# Side-chain swaps in a minibinder for a bacterial head-tail adaptor protein

A tryptophan on a loop marks this site on the target, a bacterial head-tail adaptor protein. Nearby, a short helix presents two phenylalanines, a leucine and a glutamate.

Target sequence: MAEPFIDPALFAEFNNVQIQIVRDGQGTDNGRGVKKPGAPVVVLELQGAQEWELSESDTQGLTGEEIRLMKKVRMNAYYPELTEKMTAIVDGVEHNIVLAGHDGSKSCSLLTLRRVKG

Starting binder, 94 residues: SLNEYNATAADLRRRIRRLRALLDEAEREGKPVARFRRMLDNLARALDQGPDHAEGRRIIFRLAKRVERESLQEFGVDPKEYQARMRREDAAAQ

This is the structural model for those sequences.
Amino acid sequence: MAEPFIDPALFAEFNNVQIQIVRDGQGTDNGRGVKKPGAPVVVLELQGAQEWELSESDTQGLTGEEIRLMKKVRMNAYYPELTEKMTAIVDGVEHNIVLAGHDGSKSCSLLTLRRVKG
Amino acid sequence: SLNEYNATAADLRRRIRRLRALLDEAEREGKPVARFRRMLDNLARALDQGPDHAEGRRIIFRLAKRVERESLQEFGVDPKEYQARMRREDAAAQ
Repeated sequence: MAEPFIDPALFAEFNNVQIQIVRDGQGTDNGRGVKKPGAPVVVLELQGAQEWELSESDTQGLTGEEIRLMKKVRMNAYYPELTEKMTAIVDGVEHNIVLAGHDGSKSCSLLTLRRVKG
Repeated sequence: SLNEYNATAADLRRRIRRLRALLDEAEREGKPVARFRRMLDNLARALDQGPDHAEGRRIIFRLAKRVERESLQEFGVDPKEYQARMRREDAAAQ
């Protein structure tokens, strides 16, 4: 993990969502070739984070309906272990991670998310 | 006009100072300001800690704008009137 050059605690008062990151667990094989996903594995424990404004590039080529499903979240630190194959749970609502990004200095993770429909 | 891509550290410090003045006015009216004051103090500290670069300034600009929006709403201040006041103060400082 890269060391932040600004104390992340300074941003905690700005947190306005709760986010948890999970991934699929190791599947189990019952000896008959049937694969079942294992229990979800918590990658990042539930913590405060900040709603962030979608940029023009985040929404380029998307319809208004698609954009309404999107959300961007700024983490108080940079988490290089996060990938687009994981799931973000924001205030209890499941989202696909469209981009597990960061700012230019890698001081914070910037997650572009799309809500899982129904 | 000032935006997240052209704001200097001095611009951000001025914006924070003006929001502190708004909080001082609200406090004299008996309104609760403590949370907003902590938020502004933390943004000022963030400006002092980090290297002065565009991405750090963008982050602080966006968070300062959120404090502005939320405090104006909480105190019942019309955002357009606040912006007009800030423009007049800018012109008078010339």

All structures and binding effects here are a prediction model's presumably reasonable guesses, not measurements. Each variant swapped binder residues in the working design, the best so far, and replaced it only by outperforming it.

## 1. R38E and H53Y

In helix 2, R38 formed a salt bridge with target E13, while loop residue H53 grazed target S105. The variant was far less likely to bind, by the model, and had no reliable pose. Placing a negative charge beside E13 may have caused repulsion, though the tyrosine could also have contributed.

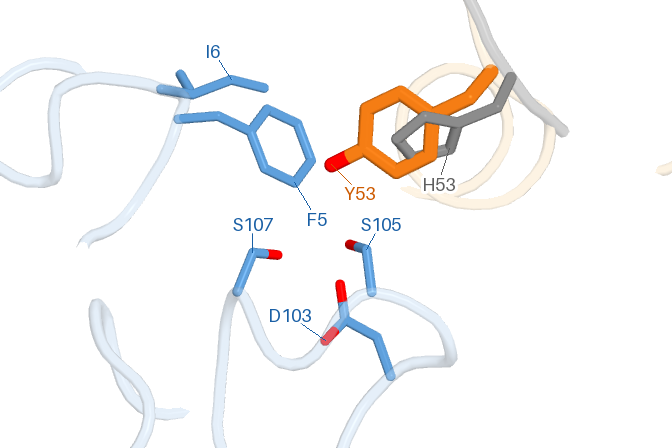
H53Y overlaid on the earlier pose near target D103 and S105, with the old side chain gray, the new one orange and target residues blue. Only one of the repeated predictions is pictured each time, with dashes for its possible hydrogen bonds; the text follows the consensus of the predictions, so the two can differ.

## 2. R45Y and H53N

R45, in helix 2, lay against target L10, and H53 skimmed target S105. Predicted affinity decreased sharply. Y45 still met L10, but N53 found no lasting partner, and binder Q49 lost its hydrogen bond to the target's D7 backbone. Either swap could have been responsible.

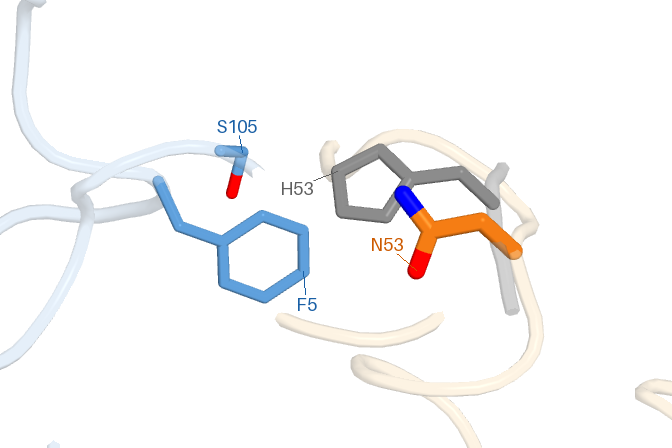
H53N with target F5 and S105.

## 3. R66Y

From helix 3, R66 touched target F14 and hydrogen-bonded to its backbone. The calculation disfavored the swap. Tyrosine kept the packing without the bond, suggesting that arginine's long, flexible reach to the backbone mattered.

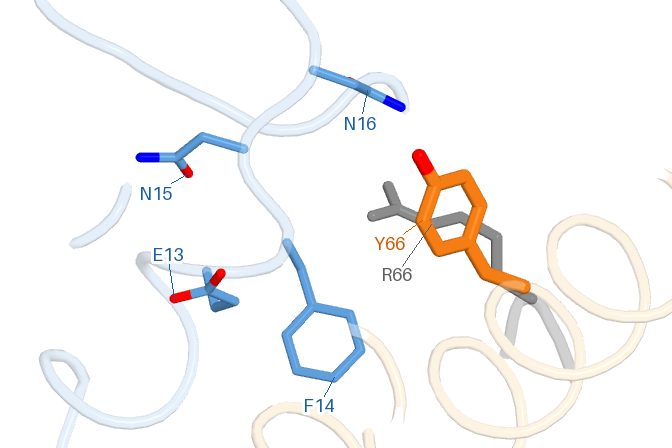
R66Y with target F14 and N16.

## 4. G50Y

G50, in the loop between helices 2 and 3, just brushed target I6. Tyrosine here was predicted to weaken binding. It gained packing against target F5, so contacts did not explain the result; the loop may need glycine's backbone freedom.

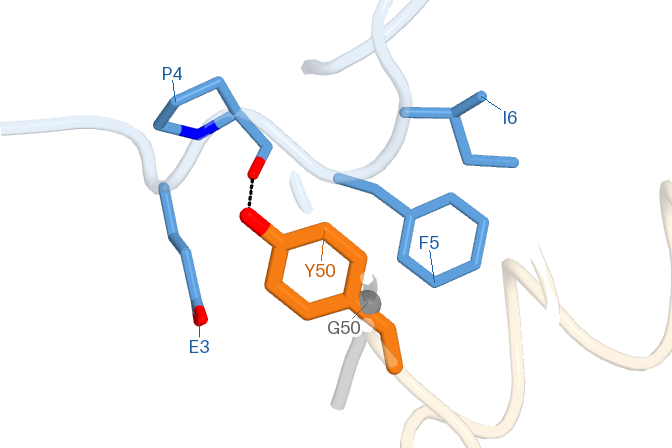
G50Y with target F5 and I6.

## 5. R66P

Proline replaced the arginine that engaged the ring and backbone of target F14. This was predicted to destabilize the complex severely, and no dependable pose emerged. Besides giving up the hydrogen bond, proline probably distorted helix 3.

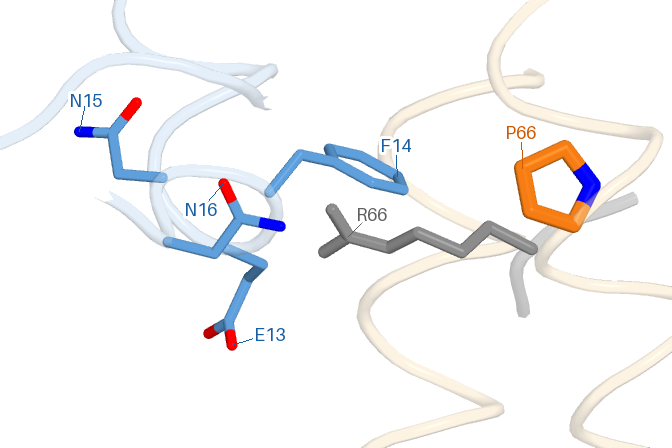
R66P with target F14 and N16.

## 6. R62Y

R62, in helix 3, rested on target W52 and hydrogen-bonded to the target's E53 backbone. Predicted affinity fell. Tyrosine stayed on W52 and binder P51 picked up target I6, but the bond disappeared. Arginine may better suit this partly polar edge.

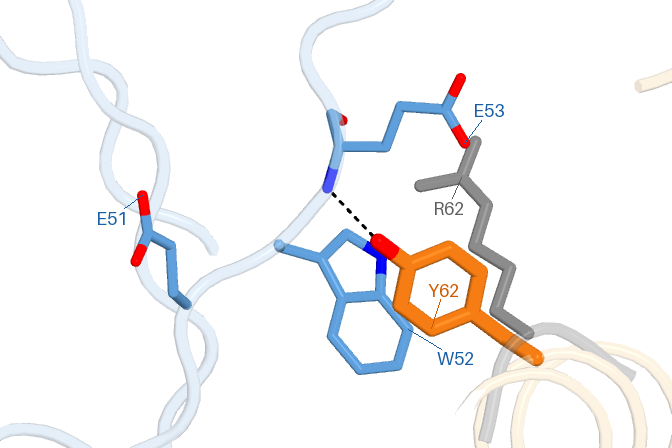
R62Y with target W52 and E53.

## 7. R35E and E55A

R35, in helix 2, made glancing contact with target E13, and E55, in helix 3, lay against target D103. The pair was strongly disfavored by the calculation, which could not place the binder confidently. New negative charge near E13 and lost bulk at position 55 were both plausible causes.

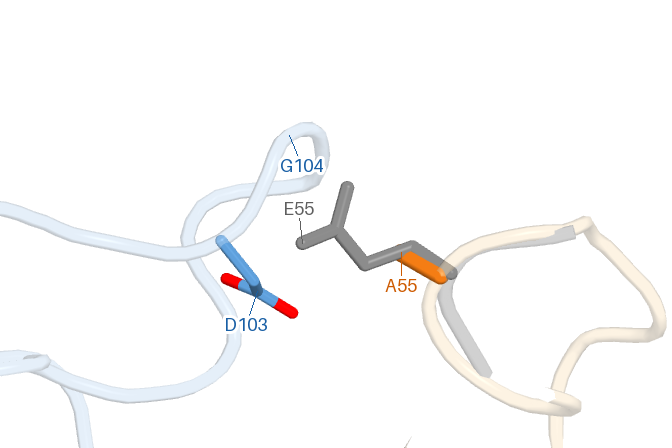
E55A overlaid on the earlier pose near target D103 and G104.

## 8. R45K and I59L

R45 covered target L10, while I59, in helix 3, nestled against target F11, W52 and R74. By the model, this variant was less likely to bind. Both replacements kept those partners, yet binder R62 lost its bond to the target's E53 backbone. Even these conservative swaps may have shifted the fit.

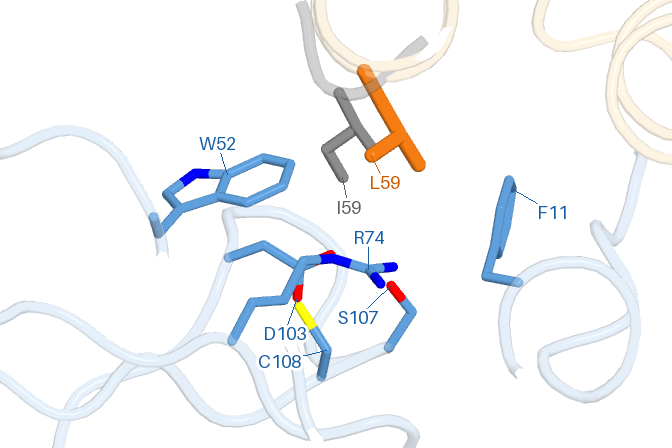
I59L with target F11, W52 and R74.

## 9. L63R

L63, in helix 3, sat among the rings of target F11, F14 and W52. Arginine was predicted to weaken binding greatly and left the pose uncertain. Burying a charge in this hydrophobic cluster was probably costly.

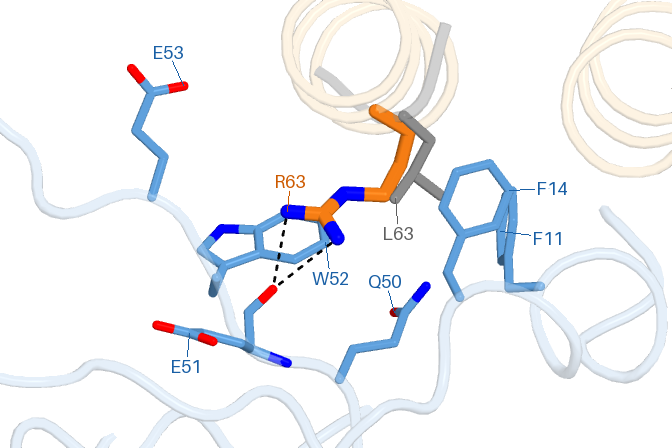
L63R with target F11, F14 and W52.

## 10. R38W and P51T

R38 paired with target E13, and loop residue P51 leaned on target F5. Predicted affinity dropped steeply, with no trustworthy pose. Tryptophan may have been a bulky, poor partner for the glutamate, or threonine may have unsettled the loop.

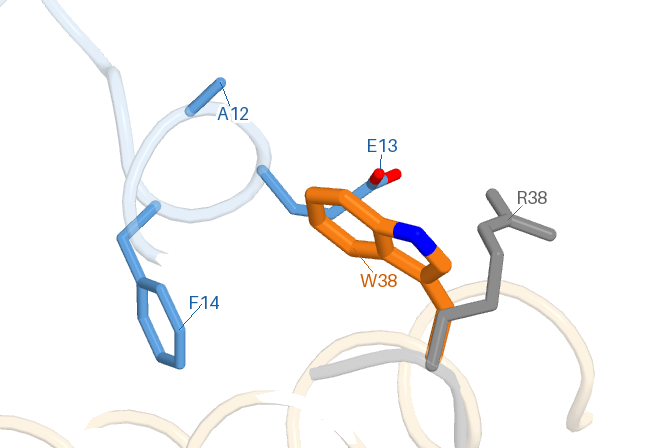
R38W overlaid on the earlier pose near target E13 and F14.

## 11. L63S

Serine took the place of the leucine between target F11, F14 and W52. The model made this variant much less likely to bind. S63 reached only F14, and its small polar side chain presumably left the cluster underfilled.

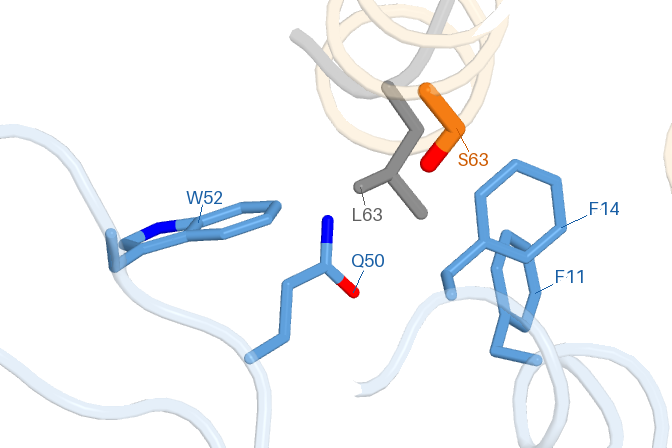
L63S with target F11, F14 and W52.

## 12. L63A

The same leucine, wedged against target F11, F14 and W52, became alanine. The swap was predicted to destabilize the complex greatly. A63 touched only F14, and binder A46 lost target F11, although binder R35 gained a hydrogen bond to the target's E13 backbone. Together, the swaps here suggested a need for both size and nonpolar character.

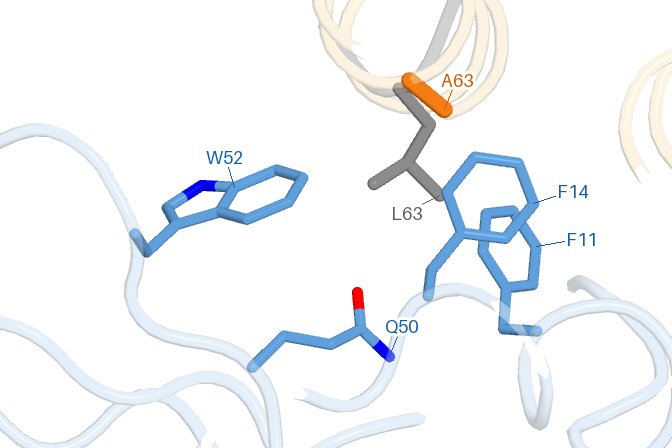
L63A with target F11, F14 and W52.

## 13. M39V

M39, in helix 2, stretched across target E13 and F14. The calculation heavily disfavored valine and settled on no clear pose. A short, branched side chain probably could not span that surface, and valine also suits helices less well.

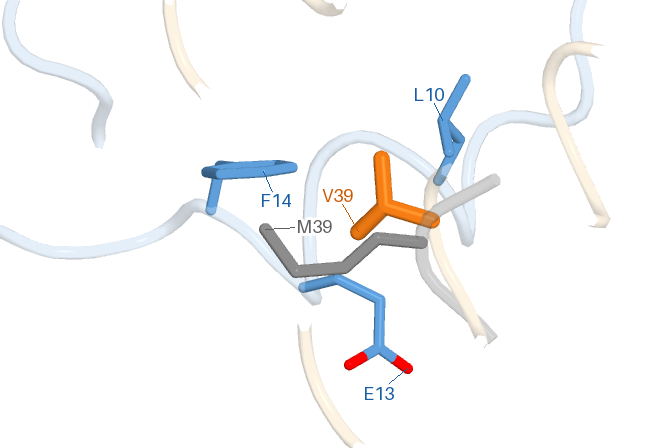
M39V with target E13 and F14.

## 14. R38A and I59T

R38 supplied the salt bridge to target E13, and I59 contacted target F11, W52 and R74. A large decrease in predicted affinity followed. A38 had no consistent partner, and T59 lost R74. Binder Q49 also lost its bond to the target's D7 backbone, while binder R66 gained target N16. Leaving E13 unpartnered or making position 59 smaller and more polar could each have hurt.

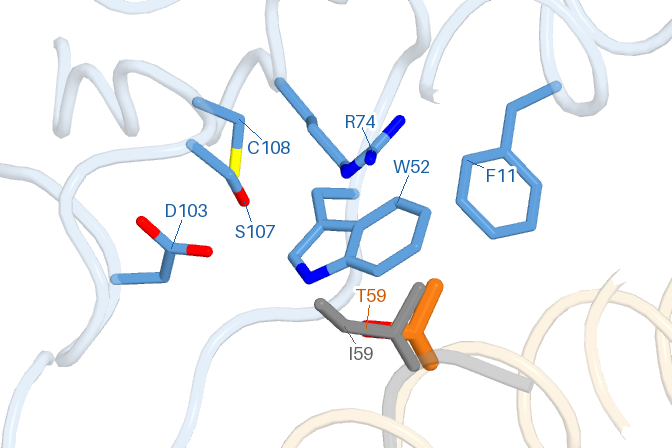
I59T with target F11, W52 and R74.

## 15. R62L

Leucine replaced the arginine that lay on target W52 and bonded to the target's E53 backbone. Binding was predicted to weaken. L62 kept only W52, while binder R66 traded packing on target F14 for a hydrogen bond to the target's E51 backbone. As with tyrosine, packing alone apparently could not substitute for arginine.

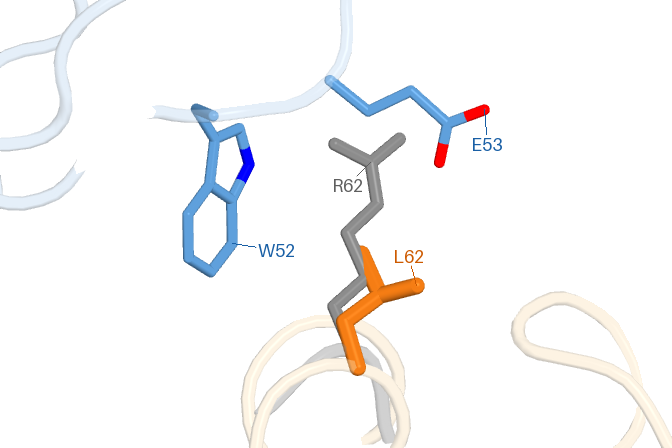
R62L with target W52 and E53.

## 16. L43N

L43, in helix 2, pressed against target F14. With asparagine, the binder was far less likely to bind, by the model, and its placement became unreliable. A polar amide was probably a poor cover for the phenyl ring.

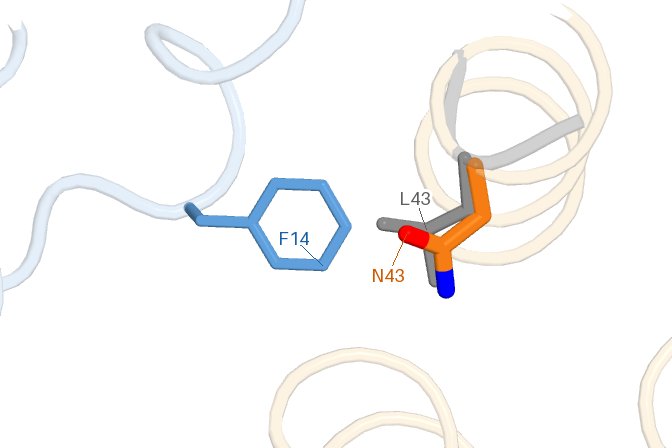
L43N overlaid on the earlier pose near target F14.

## 17. P51L and E55Y

P51 touched target F5, and E55 sat against target D103. The swaps were predicted to stabilize the complex, and both entered the working design. L51 packed against target I6 and F11. Y55 kept D103, reached target L110 and hydrogen-bonded to target W52. Binder H53 now met target G104 and D103, hydrogen-bonding to the latter. Broader hydrophobic packing and removal of an acid beside D103 may both have helped, but neither swap was tested alone.

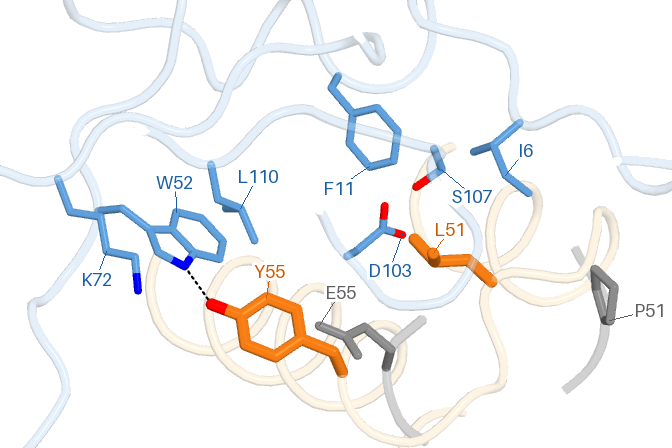
P51L and E55Y with target I6, F11, W52, D103 and L110.

## 18. R38S

In the updated working design, R38 lay against target E13 and formed a salt bridge with it. Predicted affinity increased, and the swap was kept. Serine hydrogen-bonded to E13, perhaps satisfying it without immobilizing a long side chain. Glutamate, tryptophan and alanine suit that role poorly, though each had been tested alongside another swap. Binder R62 lost its bond to the target's E53 backbone, so that bond was apparently dispensable here and may not fully explain the earlier losses.

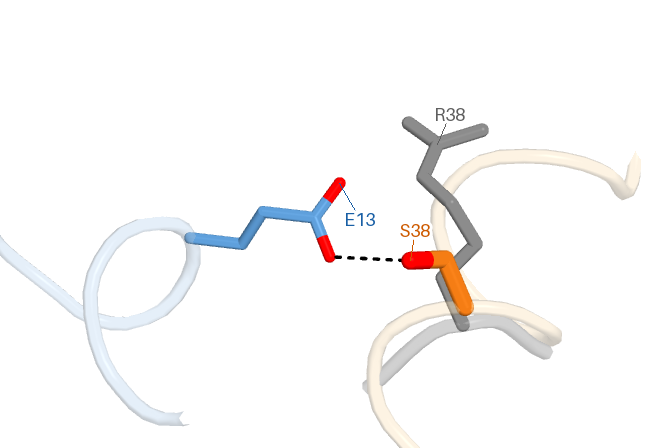
R38S with target E13.

## The resulting design

The best design carried R38S, P51L and E55Y. It was far more likely to bind than the start, by the model, and its interface was predicted with confidence.

Final sequence: SLNEYNATAADLRRRIRRLRALLDEAEREGKPVARFRSMLDNLARALDQGLDHAYGRRIIFRLAKRVERESLQEFGVDPKEYQARMRREDAAAQ

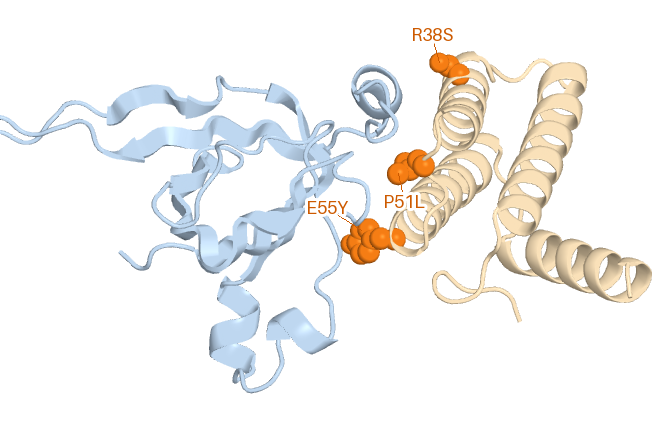
The final complex, with the target pale blue, the binder pale orange and side chains that differ from the start as orange spheres.

## What this target wants

The predictions favor a well-filled hydrophobic center over target F11, F14 and W52. In the binder, that means leucine at 63, leucine at 43 and a long methionine at 39, with isoleucine at 59 supported less directly. Leucine at 51 and tyrosine at 55, favored as a pair, extend the coverage to target I6 and L110.

At the rim, the predictions favor polar partners. These include serine at binder position 38 for target E13, arginine at 62 over target W52, and arginine at 66 reaching the target's F14 backbone. Binder H53 sits against the target's D103–S105 loop, though its contribution was never isolated.

The calculations argue against small or charged side chains at binder position 63, a polar one at 43, a short branched one at 39, proline at 66 and tyrosine in place of G50. Added negative charge near target E13 also looks unfavorable, although that evidence came only from paired swaps.